The target was a protein tyrosine/serine phosphatase from Bacteroidota.

Target sequence: MKKFVLACALLVPYISFAQLADSSKRVVKMQGTVNFRDAGGYTTKDGKTVTWGKVYRSADVSKLTEQDLVTLEKRNIHTVIDFRGVKESAAAPDHLLPGTKYTLSPAGSDSLPGAGQIIQQIKEGGFLEKFYSNTTPLGERYRPLFRQLLELPEGEAIMYHCTGGRDRTGMATALFLYALGVPQETIEADYVASNVYLEPMNARMFKSFTTGTGLDEQTVRKAMELRPEYIRAMFAAIVTKYGSVENFFEKELGVGSKQLKQLKKKYTI

Starting binder sequence: GVKLSDLTDEELKKLKKLIKKEIDLQSDNFDFFDDDEDMEEFQEVMREAFEKEYEKSDSLEEYEKEFEE

Structure prediction before any mutation:
Amino acid sequence: MKKFVLACALLVPYISFAQLADSSKRVVKMQGTVNFRDAGGYTTKDGKTVTWGKVYRSADVSKLTEQDLVTLEKRNIHTVIDFRGVKESAAAPDHLLPGTKYTLSPAGSDSLPGAGQIIQQIKEGGFLEKFYSNTTPLGERYRPLFRQLLELPEGEAIMYHCTGGRDRTGMATALFLYALGVPQETIEADYVASNVYLEPMNARMFKSFTTGTGLDEQTVRKAMELRPEYIRAMFAAIVTKYGSVENFFEKELGVGSKQLKQLKKKYTI
Amino acid sequence: GVKLSDLTDEELKKLKKLIKKEIDLQSDNFDFFDDDEDMEEFQEVMREAFEKEYEKSDSLEEYEKEFEE
């Protein structure tokens, strides 16, 4: 009886844990950035595996050291997409290998409630749900990513980033993994894993936020830590606006059924 | 409590530097603003909130210490 109970418990954590916890391959140790990780290794619904060593995600890379550049070279990362705003990127330009194909892919939008209401929205709840439910910027922001994923030369790798590598970058990764047929539970687990990879920095930031605003930490964390519901809200909003995620891919990203087959062939084994 | 209007120029400069440092920590880590105007508006709201919270403290030294605890 204990052996069967243990086996059942191991199977449930094993499914989610095994796909996330291959951290020896996933986490890329960097001196000048955080949250730098491989998007591969996940199991698709049809039993294939997302390729390692081709698609990476990260926080801000404006402060990469010379040793970090050696890491980019060893991993063949010569294509970089930056989701930051124009002024944000100009103030802290990426520090990359010479000859890197760099694309700035911002998408400004006024569809969020004004940032001036953030403290009230934190108290009321729903701030990040509104951010993630805003479909307006998604086509423009992620179309260059999907075009470059389709065009990526054999033997090359691509990375993309924003500031913290959690929201705009997390949405990019969720869309990419969805296109490959990765199960929703796994997509959500990868998305919230940024809470772990950012924890030391997040702990300091939340302490600063709560001290400076007088809001209690539990309220701020509930409003601003990543939760699976936020990435679900993005997918739900896409379905509401486009009828299906596949319609969104085709209409906004130029990724129809042919391109989806090409992505699966290119990024799964 | 203290009031901003009661600070010397040197004390006010120190307070503004501290608040800017702490708000930059937010801006450097949060990833959900779509453009620079939203970021600037966020920073202004936070500055006002931080200044209001400062006025509840007993001193600049106490206020600064609270960010480290």

All structures here are computed models of the binder with its target, and all binding outcomes are predictions drawn from them, not measurements.

## Round 1: Asp35Ser + Glu53Asn

The predicted effect of Asp35Ser + Glu53Asn on binding, judged against the starting design, was a large reduction. The binder's Glu53, in its second helix, had rested on the target's Gly212, Thr213 and Gly214, while its loop residue Asp35 only grazed the target. The variant could not be placed reliably. Asparagine may have been too short to cover that stretch, although each edit also removed a negative charge. The starting design remained the template, the basis for further edits.

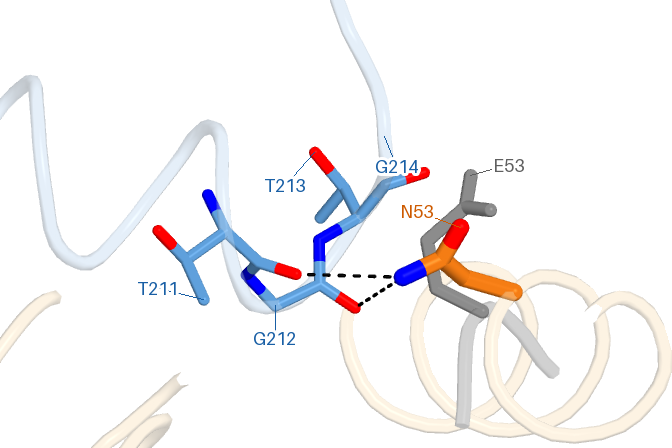
Glu53Asn beside target residues Thr211 to Gly214, with the old side chain in gray, the new one in orange and the target's residues in blue. The close-ups each come from a single predicted structure, whose polar contacts are dashed; some don't hold up in repeat predictions, and the text doesn't count them.

## Round 2: Leu25Ile + Phe30Leu + Met46Leu

Modelled engagement of the target by the Leu25Ile + Phe30Leu + Met46Leu variant intensified. In the binder's first helix, Ile25 kept contact with the target's Met205 but left Arg204. The loop residue Leu30 held the target's Met205 and Met224 without reaching Phe209, as phenylalanine had. In the second helix, Leu46 stayed on the target's Phe209 and exchanged Thr213 for Ile119. Branched aliphatic side chains may have fitted this greasy surface better, though the contacts gave no clear reason for the gain. All three edits entered the template.

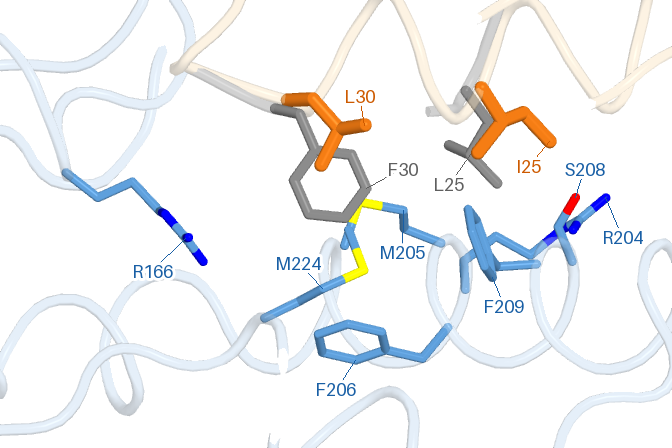
Phe30Leu and Leu25Ile with target residues including Arg204, Met205, Phe209 and Met224.

## Round 3: Asn29Val + Glu53Gln

For the Asn29Val + Glu53Gln variant, predicted affinity fell sharply relative to the template. The binder's Asn29, in the first helix, had lain against the target's Met205, and its Glu53 against Gly212 to Gly214. No dependable complex emerged. Valine would ordinarily suit a methionine neighbor, whereas glutamine kept the length of glutamate but lost its charge. This suggested, without proving, that the charge at position 53 mattered. Neither edit was kept.

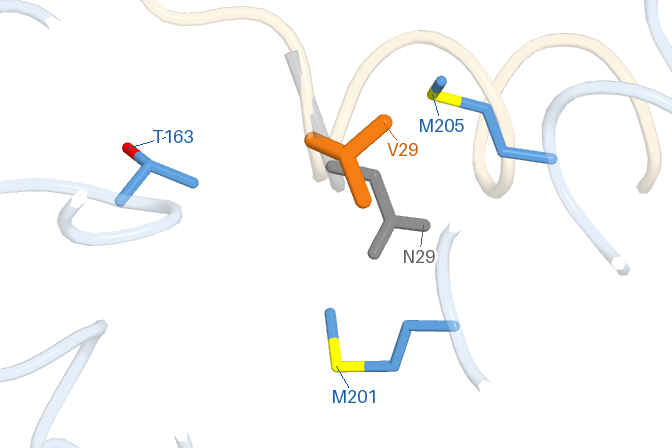
Asn29Val near the target's Thr163, Met201 and Met205, with the variant laid onto the earlier design's pose.

## Round 4: Gln26Tyr + Asp38Leu

Computed affinity after Gln26Tyr + Asp38Leu was greatly reduced. The binder's Gln26 had hydrogen-bonded to the target's Ser208 and the backbone of Met205 while touching Phe209. Its Asp38 had merely brushed the target's Leu112 and Ala115. The variant's position was too uncertain to yield contacts, but a rigid tyrosine ring may have been too bulky where the binder's first helix met a target helix. The template stood.

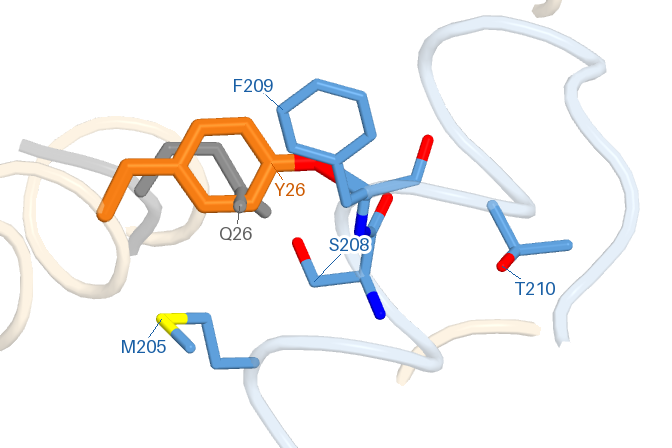
Gln26Tyr beside the target's Met205, Ser208, Phe209 and Thr210.

## Round 5: Glu41Tyr + Leu46Tyr + Tyr63Phe

With Glu41Tyr + Leu46Tyr + Tyr63Phe, interaction with the target was predicted to be strongly disfavored. The binder's Glu41 had sat on the target's Ala115 and Gly116, hydrogen-bonding to the latter's backbone. Its Leu46 had met the target's Ile119 and Phe209, and its Tyr63, in the third helix, was peripheral. No convincing arrangement was found. Losing the glutamate's hydrogen bond or pushing a hydroxyl into a nonpolar patch could each have been costly. The edits were dropped.

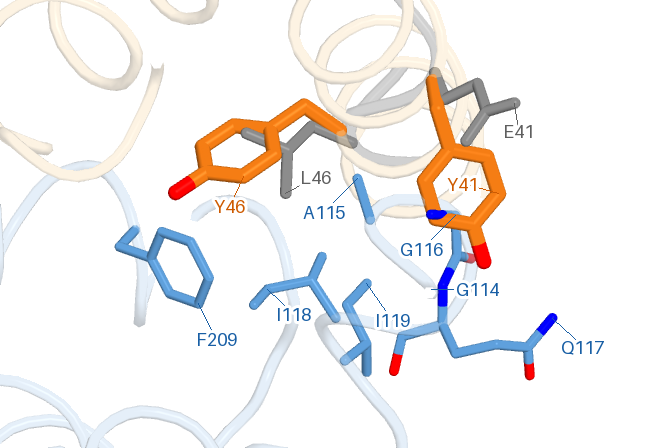
Leu46Tyr and Glu41Tyr near the target's Gly114 to Ile119 and Phe209, with the variant laid onto the earlier design's pose.

## Round 6: Asp31Gln + Glu66Gly

The effect of Asp31Gln + Glu66Gly on modelled binding was a steep decline. The target's Cys162 to Arg168 match the phosphate-binding loop typical of such phosphatases. The binder's Asp31 had nested there, forming a salt bridge with Arg168 and hydrogen bonds to the backbone of Thr163, Gly164, Arg166 and Asp167. A longer, neutral glutamine probably suited this anion site poorly, though the variant's placement was unresolved. Glycine may also have loosened the binder's third helix, where Glu66 had made a backbone hydrogen bond to the target's Lys207. The template was unchanged.

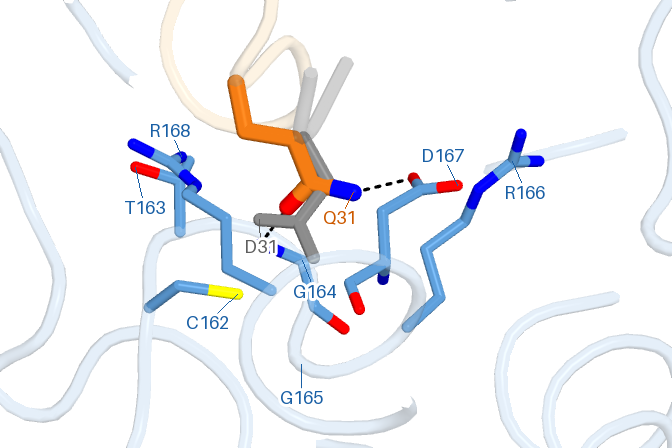
Asp31Gln at the target loop running from Cys162 to Arg168.

## Round 7: Asp34Tyr + Glu41Lys

Predicted engagement by the Asp34Tyr + Glu41Lys variant waned markedly, and no trustworthy complex was obtained. The binder's loop residue Asp34 had formed a salt bridge with the target's Arg141, which tyrosine could not reproduce. At binder position 41, lysine could not accept a hydrogen bond from the target's Gly116 backbone as glutamate could. Either loss might have sufficed, and both edits were set aside.

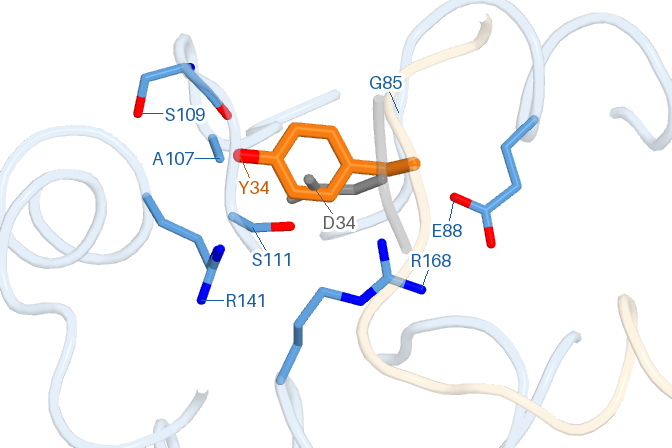
Asp34Tyr among target residues including Ser109, Ser111, Arg141 and Arg168, with the variant laid onto the earlier design's pose.

## Round 8: Ile25Leu + Leu46Lys

For the Ile25Leu + Leu46Lys variant, expected affinity dropped far below the template's, and the model did not settle on a binding mode. The first edit restored the binder's original leucine near the target's Met205, a residue the starting complex had accommodated. Suspicion therefore fell on the binder's Lys46, which would bring a charge to the nonpolar surface of the target's Ile119 and Phe209. The template kept Ile25 and Leu46.

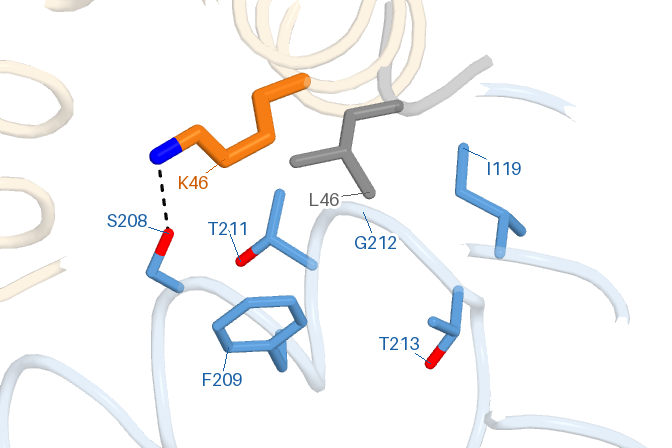
Leu46Lys near target residues including Ile119, Phe209 and Thr213.

## Round 9: Gln26Ile + Glu69Asp

Predicted affinity after Gln26Ile + Glu69Asp was improved. The binder's Ile26 gave up glutamine's hydrogen bonds and instead nestled against the target's Met205, Ser208 and Phe209. At the binder's C-terminus, the shorter Asp69 lost a salt bridge to the target's Lys207, and the binder's Glu22 lost a backbone hydrogen bond to Ser208. A gain despite these losses suggested that position 26 benefited from a hydrophobic side chain more compact than tyrosine. Both edits were carried forward.

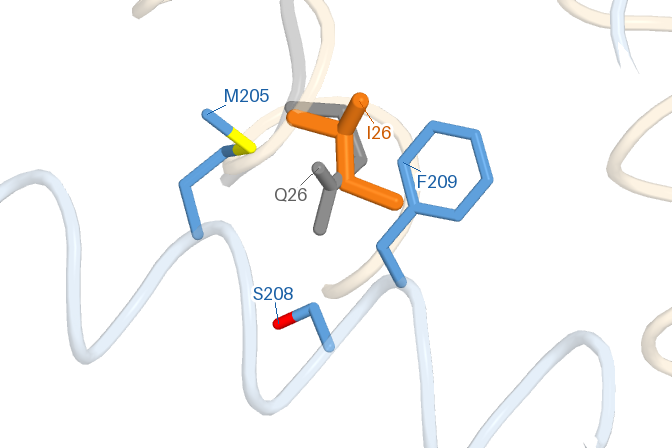
Gln26Ile against the target's Met205, Ser208 and Phe209.

## Round 10: Asp28Gln + Leu46Phe + Glu66Lys

Under Asp28Gln + Leu46Phe + Glu66Lys, the modelled interaction was essentially unaffected. The binder's Leu46 had by now touched only the target's Phe209, whereas Phe46 also reached Ile118, Ile119 and Thr213. The binder's Lys66 leaned on the target's Thr211, and the backbone hydrogen bond to Lys207 disappeared. Position 28 stayed at the fringe of the target's Thr163. Gains and losses may have cancelled, but an aromatic ring without a hydroxyl appeared tolerable at position 46. The template was retained.

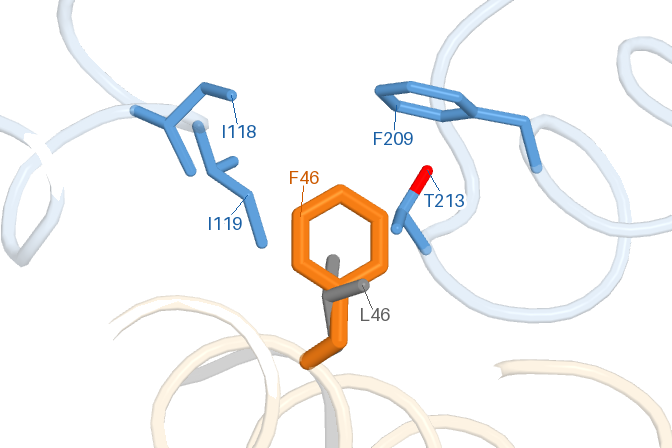
Leu46Phe with the target's Ile118, Ile119, Phe209 and Thr213.

## Round 11: Ser27Met + Asn29Val

The computed effect of Ser27Met + Asn29Val on binding was an improvement. The binder's Asn29 had touched the target's Met205, whereas Val29 met both Met201 and Met205, and the neighboring binder residue Leu30 gained contact with Met205 and Phe209. The binder's Met27 only skimmed the target's Thr163, where serine had made no lasting contact. Better hydrophobic packing around valine was the likelier explanation. It also pointed to Glu53Gln as the liability in round 3, although the template had since changed. Both edits joined the template.

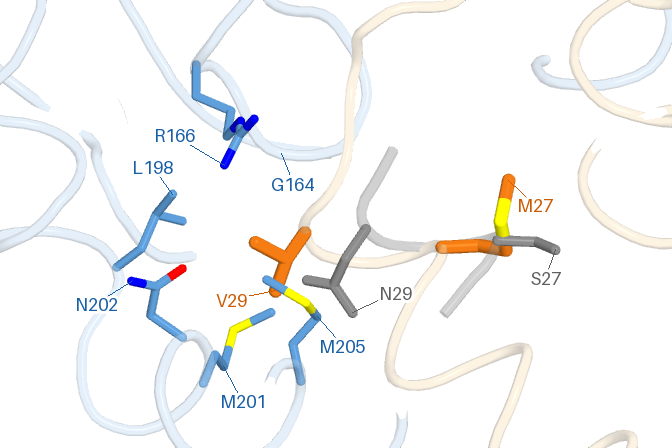
Asn29Val and Ser27Met with target residues including Leu198, Met201, Asn202 and Met205.

## Round 12: Asp31Glu + Leu46Val

Engagement by the Asp31Glu + Leu46Val variant was predicted to weaken greatly. Of the binder's Asp31 network, Glu31 retained only a backbone hydrogen bond to the target's Arg168, and the salt bridge was gone. The binder's Val46 no longer reached the target's Phe209. Both edits preserved chemical character, so the likely problem was length: glutamate too long for the anion site, and valine too short for the hydrophobic patch. Neither was adopted.

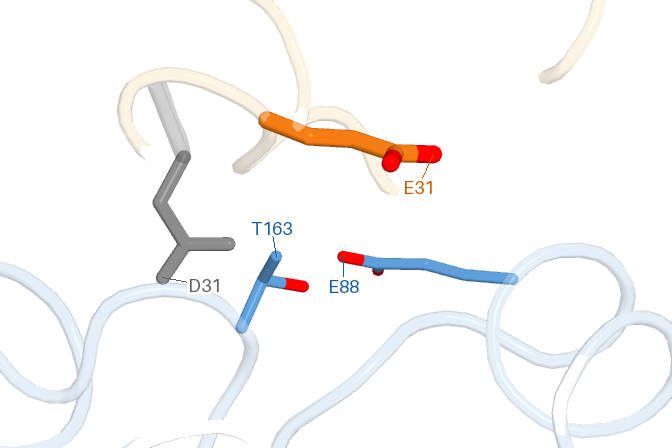
Asp31Glu near the target's Glu88 and Thr163, with the old binder laid onto the new pose.

## Round 13: Glu53Ile + Phe67Gln + Glu68Lys

For the Glu53Ile + Phe67Gln + Glu68Lys variant, modelled affinity fell steeply. The binder's Ile53 kept the target's Gly212 and Thr213 but missed Gly214. In the binder's third helix, Phe67 had covered the target's Ser208, Thr211 and Gly212, whereas Gln67 made only glancing contacts. Lys68 remained marginal near the target's Lys207, and the binder's Glu66 lost its hydrogen bond to that residue. Removing a flat ring from this shallow surface plausibly added to the cost of replacing Glu53. The template stayed as it was.

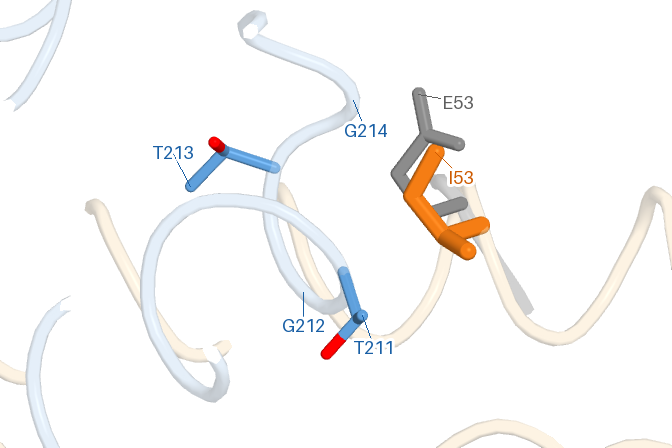
Glu53Ile beside the target's Thr211, Gly212, Thr213 and Gly214.

## Round 14: Val29Trp + Asp31Asn + Asp34Leu

Expected affinity after Val29Trp + Asp31Asn + Asp34Leu was much reduced. The binder's Trp29 added contacts with the target's Arg166 and Met224 and a hydrogen bond to Asn202. However, the binder's Asn31, similar to aspartate in size but uncharged, lost the whole network in the anion site. Its Leu34 touched the target's Leu112 in place of Phe131, Asn134 and Arg141. The larger ring apparently could not compensate for two lost salt bridges, and may itself have shifted the binder. None of the edits was kept.

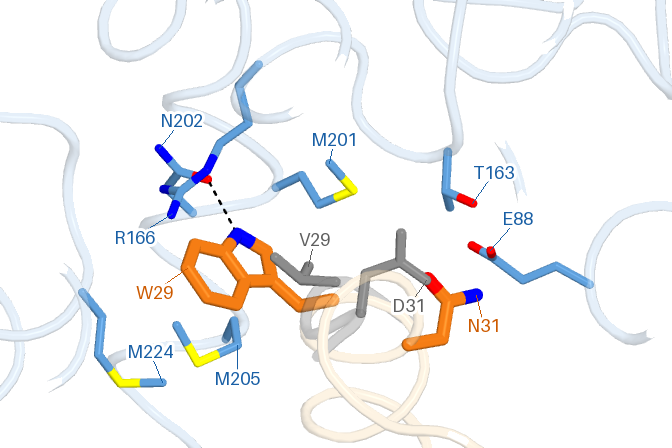
Asp31Asn and Val29Trp near target residues including Thr163, Arg166, Met201, Asn202 and Met205, with the old binder laid onto the new pose.

## Round 15: Glu22Lys + Glu41Leu

With Glu22Lys + Glu41Leu, the computed interaction was heavily disfavored. The binder's Glu22, in the first helix, had formed a salt bridge with the target's Arg204 and a hydrogen bond to Ser208. Lys22 kept only a backbone hydrogen bond to Ser208. The binder's Leu41 still lay on the target's Ala115 and Gly116 but could not bond to the Gly116 backbone. Each glutamate had probably supplied a polar interaction that its replacement could not, and the template kept both.

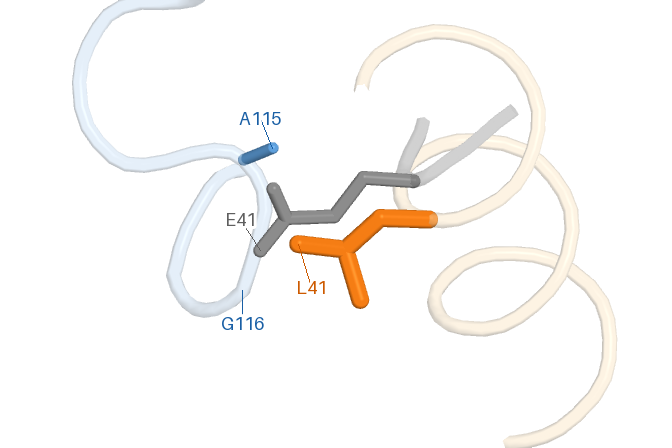
Glu41Leu against the target's Ala115 and Gly116.

## The resulting design

The best design overall was the template from round 11, carrying Leu25Ile + Gln26Ile + Ser27Met + Asn29Val + Phe30Leu + Met46Leu + Glu69Asp. It was predicted to bind far better than the starting design, with a confidently modelled interface.

Final binder sequence: GVKLSDLTDEELKKLKKLIKKEIDIIMDVLDFFDDDEDMEEFQEVLREAFEKEYEKSDSLEEYEKEFED

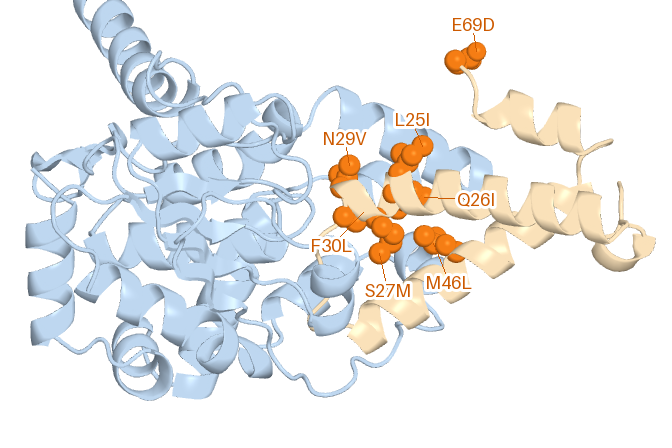
The whole final complex, with the target in pale blue, the binder in pale orange and the side chains that differ from the start as orange spheres.

## What the target asked of a binder

The predictions favored a short, negatively charged anchor, binder Asp31, in the target's Cys162 to Arg168 loop. Beside it, the binder's Phe32, never edited, sat among the target's Phe127, Leu128, Phe131 and Met224. Acidic binder residues were also preferred around this core: Glu22 at the target's Arg204, Asp34 at Arg141, Glu41 at the Gly116 backbone and Glu53 along Gly212 to Gly214. Every variant replacing one of these five acids fared much worse, though always alongside other edits.

The target's Met201, Met205 and Phe209 were best matched by compact hydrophobic residues, namely binder Ile26, Val29 and Leu30. Binder position 46 suited leucine and tolerated phenylalanine, while Phe67 provided cover for the target's Ser208, Thr211 and Gly212. The predictions argued against lengthening or neutralizing Asp31, reversing the charge at 22 or 41, placing a bulky ring at 26, and putting a short, charged or hydroxyl-bearing side chain at 46.